# Nanobody substitutions against a CatB-related O-acetyltransferase

The target is a CatB-related O-acetyltransferase from Pseudomonadota.

Target sequence: MSLFKKKTDNRLKGVTKIGAGNPNISLGSYSYMGKLSLYCWKDGYSLSIGRYCSLATELTVILGGEHDIDWVSTYPFISNWNMKHIEHKNTPKCRGNIVIEDDVWIGHGVTLLSGTTIGTGSVIGANTVIRGNIPPYSIVCGNPAKIIRKRFDEQLCKKLLESKWWMMDKDELSPFVEFMDQPLLFLERLSQK

Starting nanobody, numbered sequentially along the chain: QVQLQESGGGLVQAGGSLRLSCAASGNVSSIFFMGWYRQAPGKEREFVAGIVRDYTNYADSVKGRFTISRDNAKNTVYLQMNSLKPEDTAVYYCAARHMGSTERYWGQGTQVTVSS

The predicted pose of the binder on its target:
């Protein structure tokens, strides 16, 4: 039976892969997404998305294509002119995988650049262009992206992170959903007994 | 490692009652979730009832008829099944999960058969 089980995730139907690479894409439980264009030119890279994420549509993920800006030119002469006799690292690069952790809300039209990590509970505003490490519970907007503020004070963010509530499945989490609008009460009820 | 042992299944007439028990043993101190699932012939396993931190949850098909409860001293959960219907016929499985783990432990199952 396992040999005939195909790895199909209908939630990924809106992903369009562009480029010669074959990136690995994973989407954690309960997460959803709209349309996403995924650019990747080399193998060995991935986009991973955690649990309970709300991804809007018209998203762009760029895993690579970074030209050298410290050379005489940004044109990749060696690769484009097939100069095989020159052993050189003059090909567009990828700064690493893209990781979206848990309980992340990504707005319409966001662009994710290679090497980006978006921490648990963060909110990415519409049309933001993201690169780098976004701490948990951050609200981020713009291009260049800037952290506008945290969702909660530092102590509450820490308690929510420690709770790991997103690791619960629906059967376990359902009794606590009625407290979701009251973070401190939610945490209190989750830790009882 | 957690071991789960179900008991209390059997044959019962429609409208009747049964009480299932599931005793947990082994590494029980961090068990976070305990619950009951069932699988009828030719169907997928489905959730019946669960308990987390004294909070209970039920599938819509059993609300008002089934009650889950726990005896912490014995590390045992019970499923009181009342007003049983032929549609409740299935193998009932106990499940448990540790806090912070994605893996569940399963019992061997106990048959419940409800005749018309």
């Amino acid at each position: 039976m396992s040999l005939f089980k195909k790895k199909t995730d209908n939630r990924l139907k809106g992903v369009t892969k562009i480029g010669a690479g074959n990136p690995n894409i994973s989407l954690g439980s309960y997460s959803y997404m709209g349309k996403l264009s995924l650019y990747c030119w080399k193998d060995g890279y991935s986009l991973s998305i955690g649990r309970y994420c709300s991804l809007a549509t018209e998203l762009t993920v760029i895993l690579g294509g970074e030209h050298d800006i410290d050379w005489v030119s940004t044109y990749p002469f060696i690769s484009n002119w097939n100069m095989k006799h020159i052993e050189h690292k003059n090909t567009p690069k990828c700064r690493g995988n893209i990781v979206i952790e848990d309980d992340v809300w990504i707005g319409h039209g966001v662009t994710l650049l290679s090497g980006t990590t978006i921490g648990t509970g963060s909110v990415i505003g519409a049309n933001t262009v993201i690169r780098g490490n976004i701490p948990p519970y951050s609200i981020v907007c713009g291009n260049p992206a800037k952290i506008i503020r945290k969702r909660f004070d530092e102590q509450l963010c820490k308690k929510l992170l420690e709770s790991k509530w997103w690791m619960m499945d629906k059967d376990e989490l359902s009794p606590f959903v009625e407290f979701m609008d009251q973070p401190l009460l939610f945490l209190e009820r989750l830790s009882q007994k | 490692q957690v071991q789960l042992q179900e008991s209390g299944g059997g044959l019962v007439q429609a409208g009747g009652s049964l009480r299932l028990s599931c005793a947990a043993s082994g590494n029980v101190s961090s068990i976070f979730f305990m619950g009951w699932y069932r699988q009828a012939p030719g169907k997928e396993r489905e959730f019946v009832a669960g308990i987390v931190r004294d909070y209970t949850n039920y599938a819509d098909s059993v609300k008002g008829r089934f009650t889950i409860s726990r005896d912490n001293a014995k590390n045992t959960v019970y499923l009181q099944m009342n007003s049983l219907k032929p549609e409740d016929t299935a193998v009932y499985y106990c499940a448990a999960r540790h806090m912070g783990s994605t893996e569940r432990y399963w019992g061997q199952g106990t048959q419940v058969t409800v005749s018309s």

All structures and binding effects here are computed rather than measured.

## Step 1

Binder Phe33 in CDR1 rests against target Glu172, while Asp54 in CDR2 grazes target Lys193. What does F33D+D54I do?

Result: The pair is predicted to be harmful, so the starting design remains the parent sequence. No reliable binding pose emerges. Asp33 would put a negative charge beside Glu172, a plausible cause, though Ile54 may contribute.

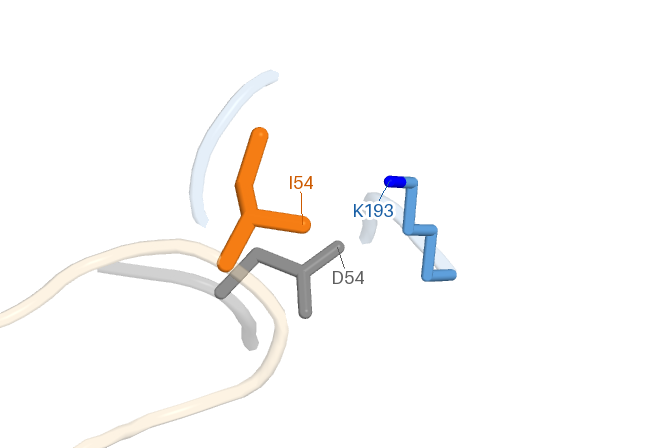
D54I in orange overlaid on the parent pose, with the old side chain in gray and target Lys193 in blue. Dashes in these pictures mark polar contacts in a single prediction; the text counts only contacts that most of the models share.

## Step 2

In the binder's CDR3, Arg97 forms a salt bridge with target Glu172, and Arg104 with Asp169 and Asp171. How does R97K+R104K fare?

Result: It is predicted to be helpful and becomes the parent sequence. Both lysines pair with Asp169 and Glu172. Lys97 also hydrogen-bonds to the target's Met167 backbone, despite lying near the like-charged Arg51. Together, the flexible lysines seem to fit this acidic patch well.

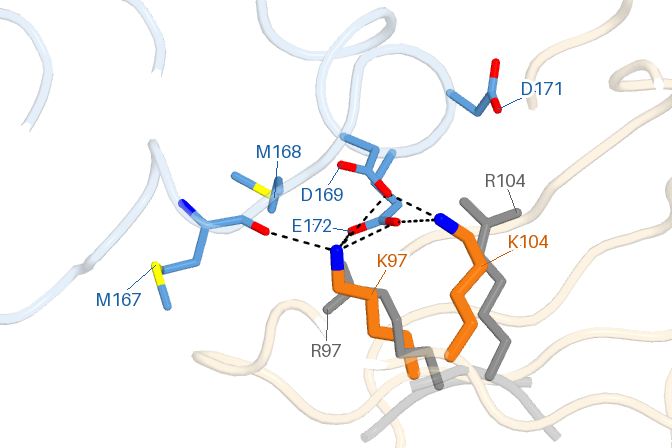
R97K+R104K beside target Met167, Asp169, Asp171 and Glu172.

## Step 3

Binder Tyr55 in CDR2 lies against target Pro175, Phe176 and Arg189, hydrogen-bonding to Arg189 and Gln192. Lys97 pairs with target Asp169 and Glu172. What follows from Y55D+K97N?

Result: The change is predicted to be very harmful, yields no dependable pose and is dropped. Asp55 is probably a poor cover for a nonpolar surface, and neutral Asn97 cannot form salt bridges.

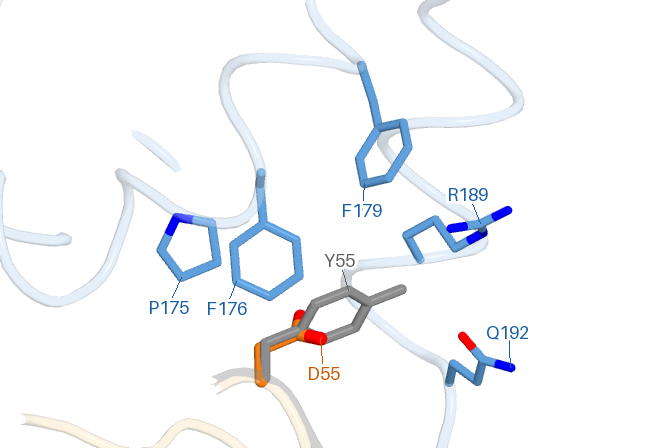
Y55D overlaid on the parent pose near target Pro175, Phe176, Phe179 and Arg189.

## Step 4

In CDR2, binder Arg53 hydrogen-bonds to the target's Leu190 backbone, and Tyr55 contacts Pro175, Phe176, Arg189 and Gln192. What is the effect of R53S+Y55M?

Result: This pair is predicted to be very helpful and gives the new parent sequence. Ser53 touches Leu190 and hydrogen-bonds to the backbone of Arg189 and Gln192. Met55 nestles against Pro175, Phe176 and Phe179. The unchanged binder Asp54 gains a salt bridge with Arg189 and contact with Gln192, suggesting that the slimmer side chains let the loop settle more snugly.

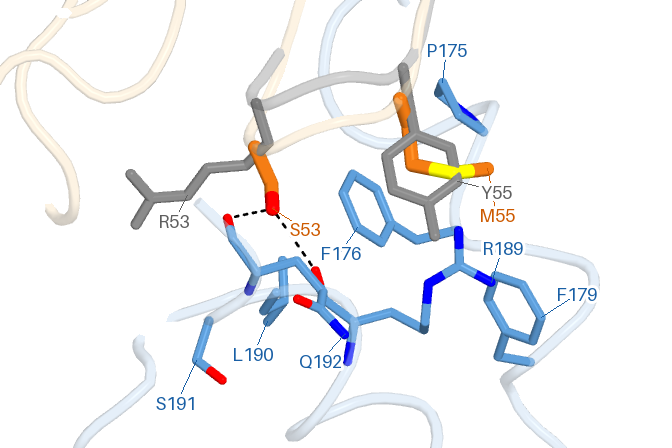
R53S+Y55M among target Pro175, Phe176, Phe179, Arg189, Leu190 and Gln192.

## Step 5

Binder Lys97 bonds to the target's Met167 backbone, Asp169 and Glu172, while Met99 in CDR3 has no consistent contact. What happens with K97R+M99I?

Result: It is predicted to be harmful, and the parent sequence stands. Arg97 keeps both salt bridges but loses the backbone bond, and Ile99 only brushes target Ser163. Binder Met55 also loses contact with target Phe179. These losses may explain the decline.

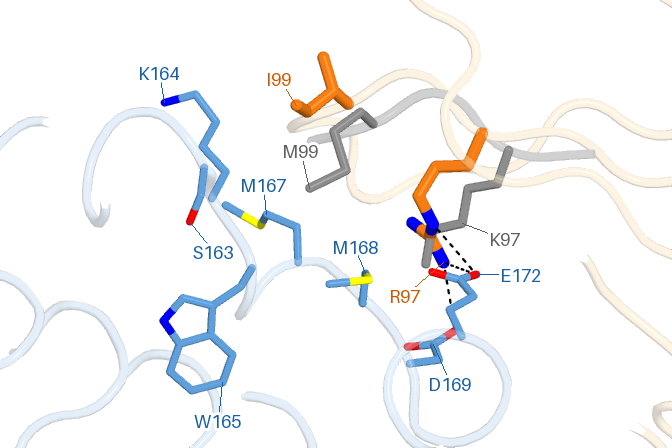
K97R+M99I near target Ser163, Met167, Asp169 and Glu172.

## Step 6

Binder Gly100 in CDR3 skims target Lys164 and Met167, and Lys97 still engages Met167, Asp169 and Glu172. How does K97R+G100W compare?

Result: The pair is predicted to be harmless, with no clear gain, and is not kept. Trp100 leans on Lys164. Arg97 meets target Met168 and keeps Glu172, but lets go of Asp169 and the Met167 backbone. Gains and losses may cancel.

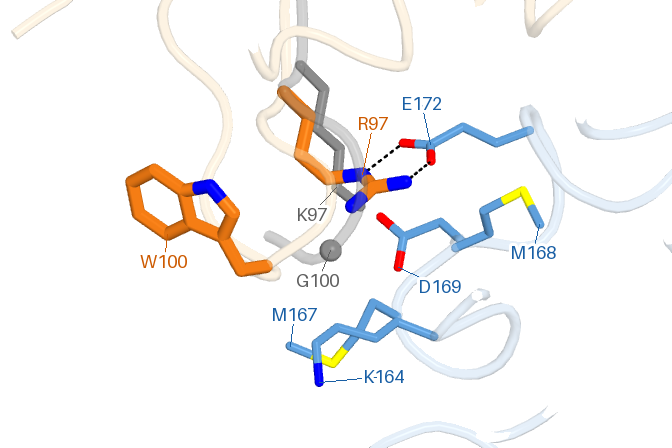
K97R+G100W near target Lys164, Met168 and Glu172.

## Step 7

Binder Asp54 pairs with target Arg189 and touches Gln192, while Lys97 bridges Asp169 and Glu172. What comes of D54G+K97R?

Result: Predicted to be harmful, this variant is set aside. Arg97 retains both salt bridges, but Gly54 merely grazes target Lys193, and binder Ser53 loses its bond to the Arg189 backbone. Losing the Asp54 charge pair is a likely contributor.

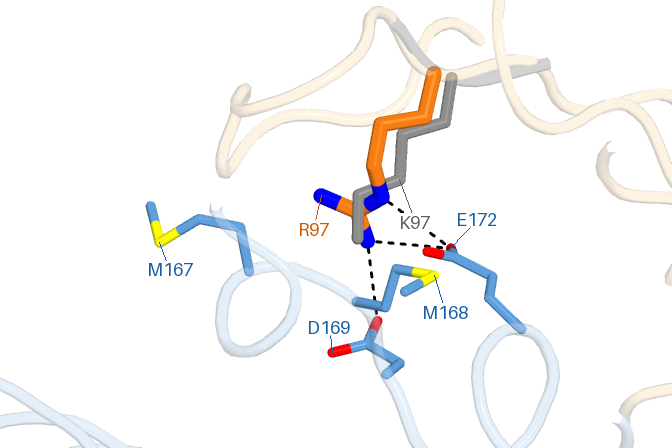
K97R beside target Met167, Met168, Asp169 and Glu172.

## Step 8

In CDR1, binder Phe32 lies against target Met168 and Leu190, and Phe33 against Glu172. In CDR3, Gly100 and Ser101 brush target Met167, with Gly100 also near Lys164. What does F32L+F33D+G100Y+S101G do?

Result: The set is predicted to be very harmful and is discarded, with no credible pose. As in step 1, Asp33 may repel Glu172, but four simultaneous substitutions leave the cause open.

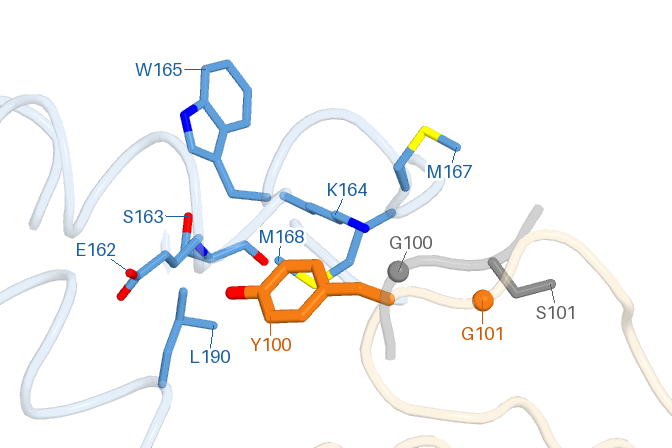
G100Y+S101G overlaid on the parent pose near target Lys164 and Met167.

## Step 9

Binder Phe32 touches target Met168 and Leu190, and Lys97 engages Met167, Asp169 and Glu172. Met99 has no lasting contact, and Ser101 skims Met167. How does F32L+K97R+M99I+S101L fare?

Result: The combination is predicted to be helpful and becomes the parent sequence. Leu32 keeps only Met168, while Arg97 rests on Met168 and pairs with Glu172. Ile99 and Leu101 make only glancing contacts, and framework Tyr37 gains packing against target Asp171. Since K97R+M99I alone is predicted to be harmful, one or both leucines appear to tip the balance, though the contacts do not show how.

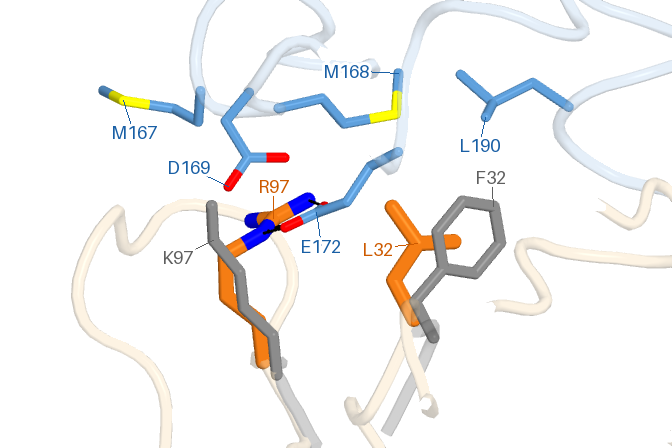
F32L+K97R near target Met168, Glu172 and Leu190.

## Step 10

Binder Val52 in CDR2 sits against target Glu172 and Phe176, while Gly100 lightly touches Lys164 and Met167. What follows from V52M+G100E?

Result: This pair is predicted to be harmful and is not carried forward. Met52 additionally reaches target Met168, but Glu100 finds no stable partner, and binder Tyr37 loses its hydrogen bond and packing with target Asp171. The longer methionine may shift the binder, or the added acid may be unwelcome.

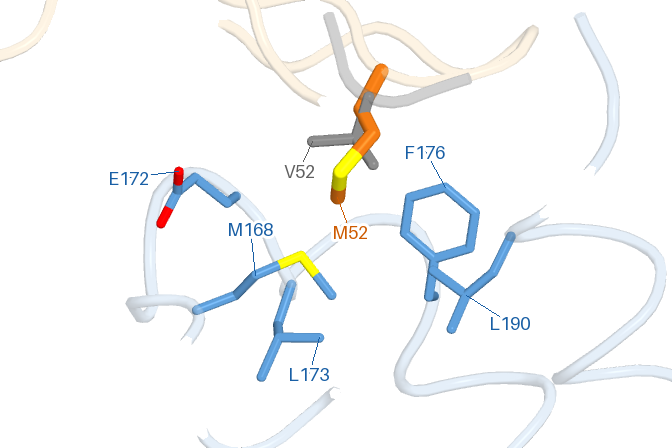
V52M near target Met168, Glu172 and Phe176.

## Step 11

Binder Val52 touches target Glu172 and Phe176, and Asn57 in CDR2 bonds to the Asp171 backbone and touches Pro175. Arg97 pairs with Glu172, while Thr102 in CDR3 meets target Arg51 and Met167. What is the effect of V52M+N57R+R97Y+T102I?

Result: The set is predicted to be very harmful, lacks a reliable pose and is dropped. Tyr97 gives up a salt bridge, and the larger Met52 and Arg57 may crowd the interface.

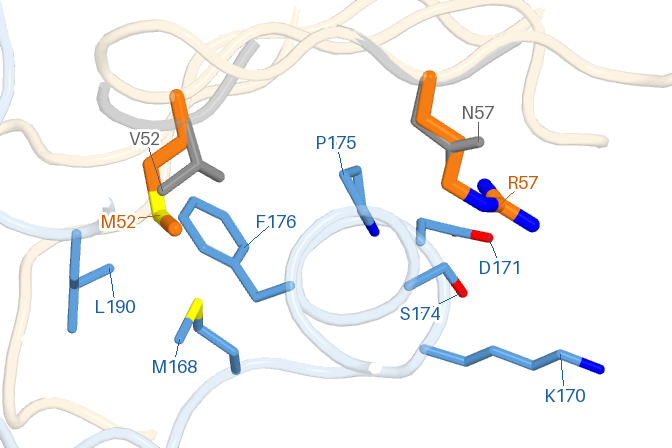
V52M+N57R overlaid on the parent pose near target Asp171, Pro175 and Phe176.

## Step 12

Binder Arg97 lies on target Met168 and pairs with Glu172, whereas Leu101 just brushes Met167. What happens with R97P+L101G?

Result: With no dependable pose, this variant is predicted to be very harmful and is discarded. Proline removes the positive charge, and both substitutions could reshape CDR3.

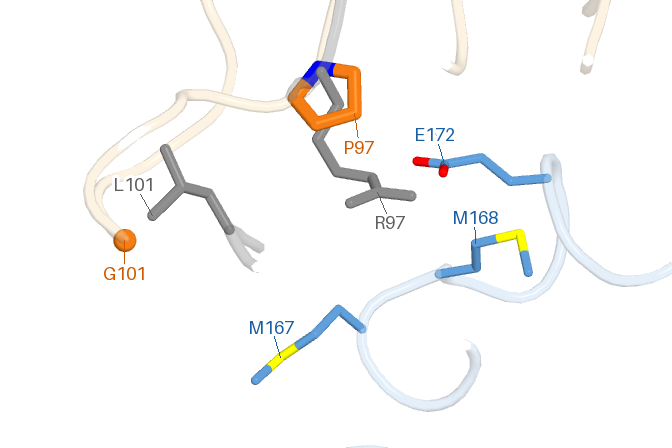
R97P+L101G overlaid on the parent pose near target Met167, Met168 and Glu172.

## Step 13

Three binder residues form salt bridges to the target: Asp54 with Arg189, Arg97 with Glu172, and Lys104 with Asp169 and Glu172. Ile99 grazes target Glu162 and Ser163. How does D54N+R97H+I99Y+K104L compare?

Result: It is predicted to be very harmful, and the parent sequence stays. No convincing pose appears. Because histidine is mostly neutral, all these salt bridges probably vanish at once.

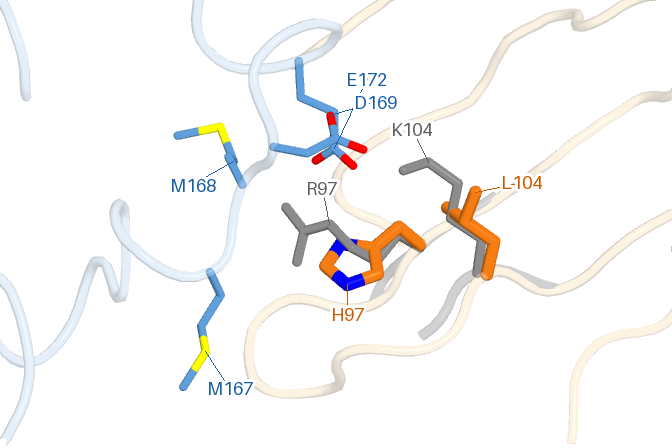
R97H+K104L overlaid on the parent pose near target Asp169 and Glu172.

## Step 14

Binder Ser53 fits against target Leu190 and Gln192, hydrogen-bonding to the backbone of each, and Arg97 pairs with Glu172. What comes of S53I+R97Q?

Result: The pair is predicted to be very harmful, produces no trustworthy pose and is set aside. Isoleucine adds bulk and lacks serine's hydroxyl, while glutamine lacks arginine's charge. Either could be responsible.

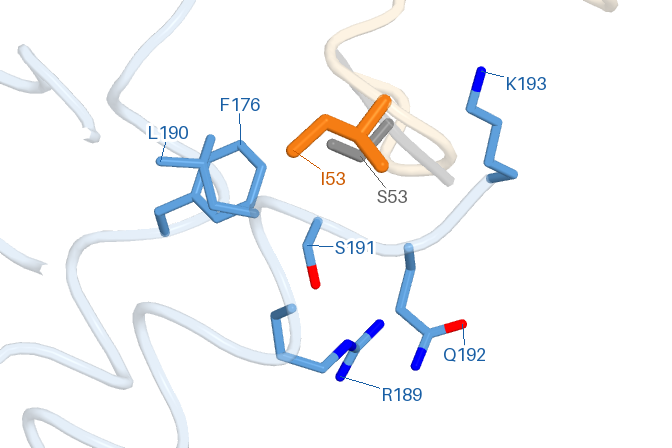
S53I overlaid on the parent pose near target Arg189, Leu190 and Gln192.

## Step 15

Binder Phe33 rests on target Glu172, and Leu101 skims Met167. What does F33Y+L101Y do?

Result: These substitutions are predicted to be very harmful and are not kept. Both tyrosines preserve the old contacts, but binder Tyr37, Ser53 and Thr102 lose packing against target Asp171, Gln192 and Arg51, respectively. That hints at a shifted fit, without fully explaining so large a drop.

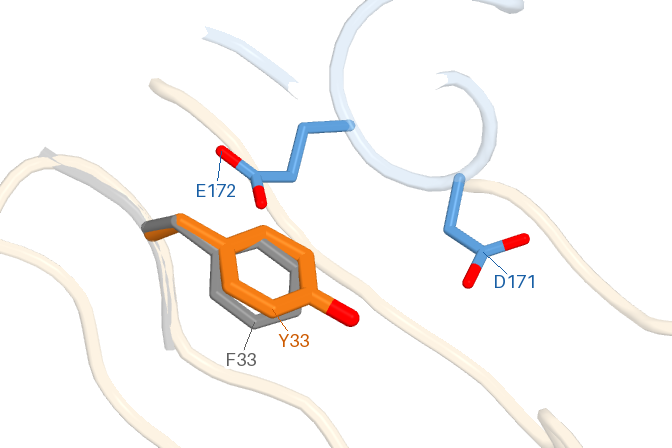
F33Y beside target Asp171 and Glu172.

## Step 16

Binder Leu32 touches target Met168, and Arg97 pairs with Glu172. Thr56 in CDR2 grazes target Pro175, while Gly100 grazes Lys164 and Met167. How does L32F+T56S+R97E+G100D fare?

Result: Predicted to be very harmful, the set gives no reliable pose and is dropped. Glu97 reverses the charge facing Glu172, so repulsion is a likely contributor.

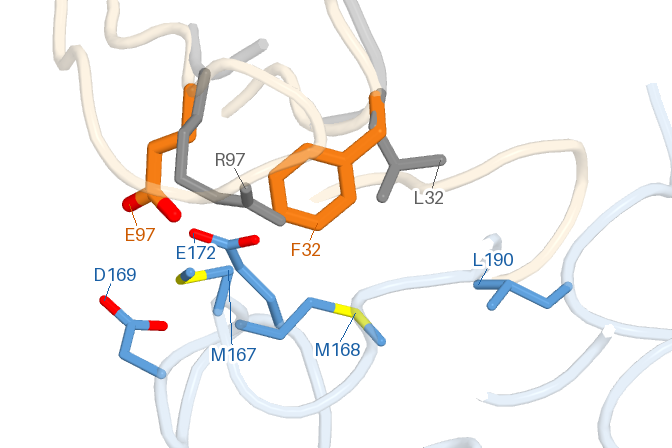
L32F+R97E overlaid on the parent pose near target Met168, Asp169 and Glu172.

## Step 17

Binder Phe33 and Val52 both meet target Glu172, with Val52 also on Phe176. Asp54 pairs with target Arg189, and Leu101 brushes Met167. What follows from F33E+V52A+D54T+L101Y?

Result: The change is predicted to be very harmful, has no credible pose and leaves the parent sequence in place. Glu33 may repel Glu172, Ala52 offers less packing surface, and Thr54 cannot form a salt bridge.

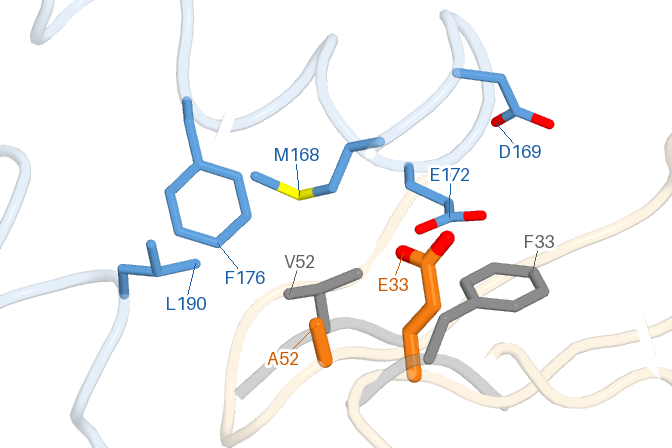
F33E+V52A overlaid on the parent pose near target Glu172 and Phe176.

## What this target wants

The best design comes from step 9 and is predicted to bind far better than the start, with a confidently modelled interface. Its net substitutions are F32L+R53S+Y55M+M99I+S101L+R104K.

Final sequence: QVQLQESGGGLVQAGGSLRLSCAASGNVSSILFMGWYRQAPGKEREFVAGIVSDMTNYADSVKGRFTISRDNAKNTVYLQMNSLKPEDTAVYYCAARHIGLTEKYWGQGTQVTVSS

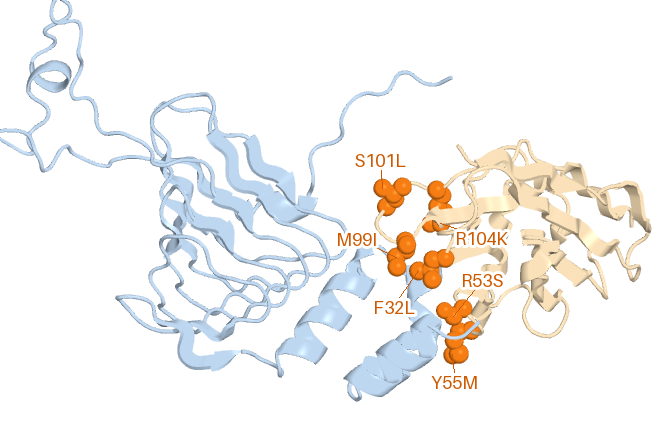
The final complex, with the target pale blue, the binder pale orange and side chains that differ from the start as orange spheres.

The predictions favor positive charge facing target Asp169 and Glu172, supplied by arginine or lysine at binder position 97 and lysine at 104. In CDR2, they favor a small, polar Ser53 against the target backbone, an acidic Asp54 opposite Arg189, and a nonpolar Met55 over Pro175, Phe176 and Phe179.

Around these, the binder's hydrophobic Leu32, Phe33 and Val52 cover target Met168, Glu172 and Phe176. Binder Tyr37, Phe47 and Asn57 hold target Asp171, and Thr102 meets Arg51 and Met167. Binder positions 99 to 101 contribute little direct contact.

The predictions argue against losing the positive charge at binder position 97, placing acids at 33 or 55, and replacing Phe33, Val52 or Asp54. Because every step combines substitutions, these preferences are inferred from patterns across variants.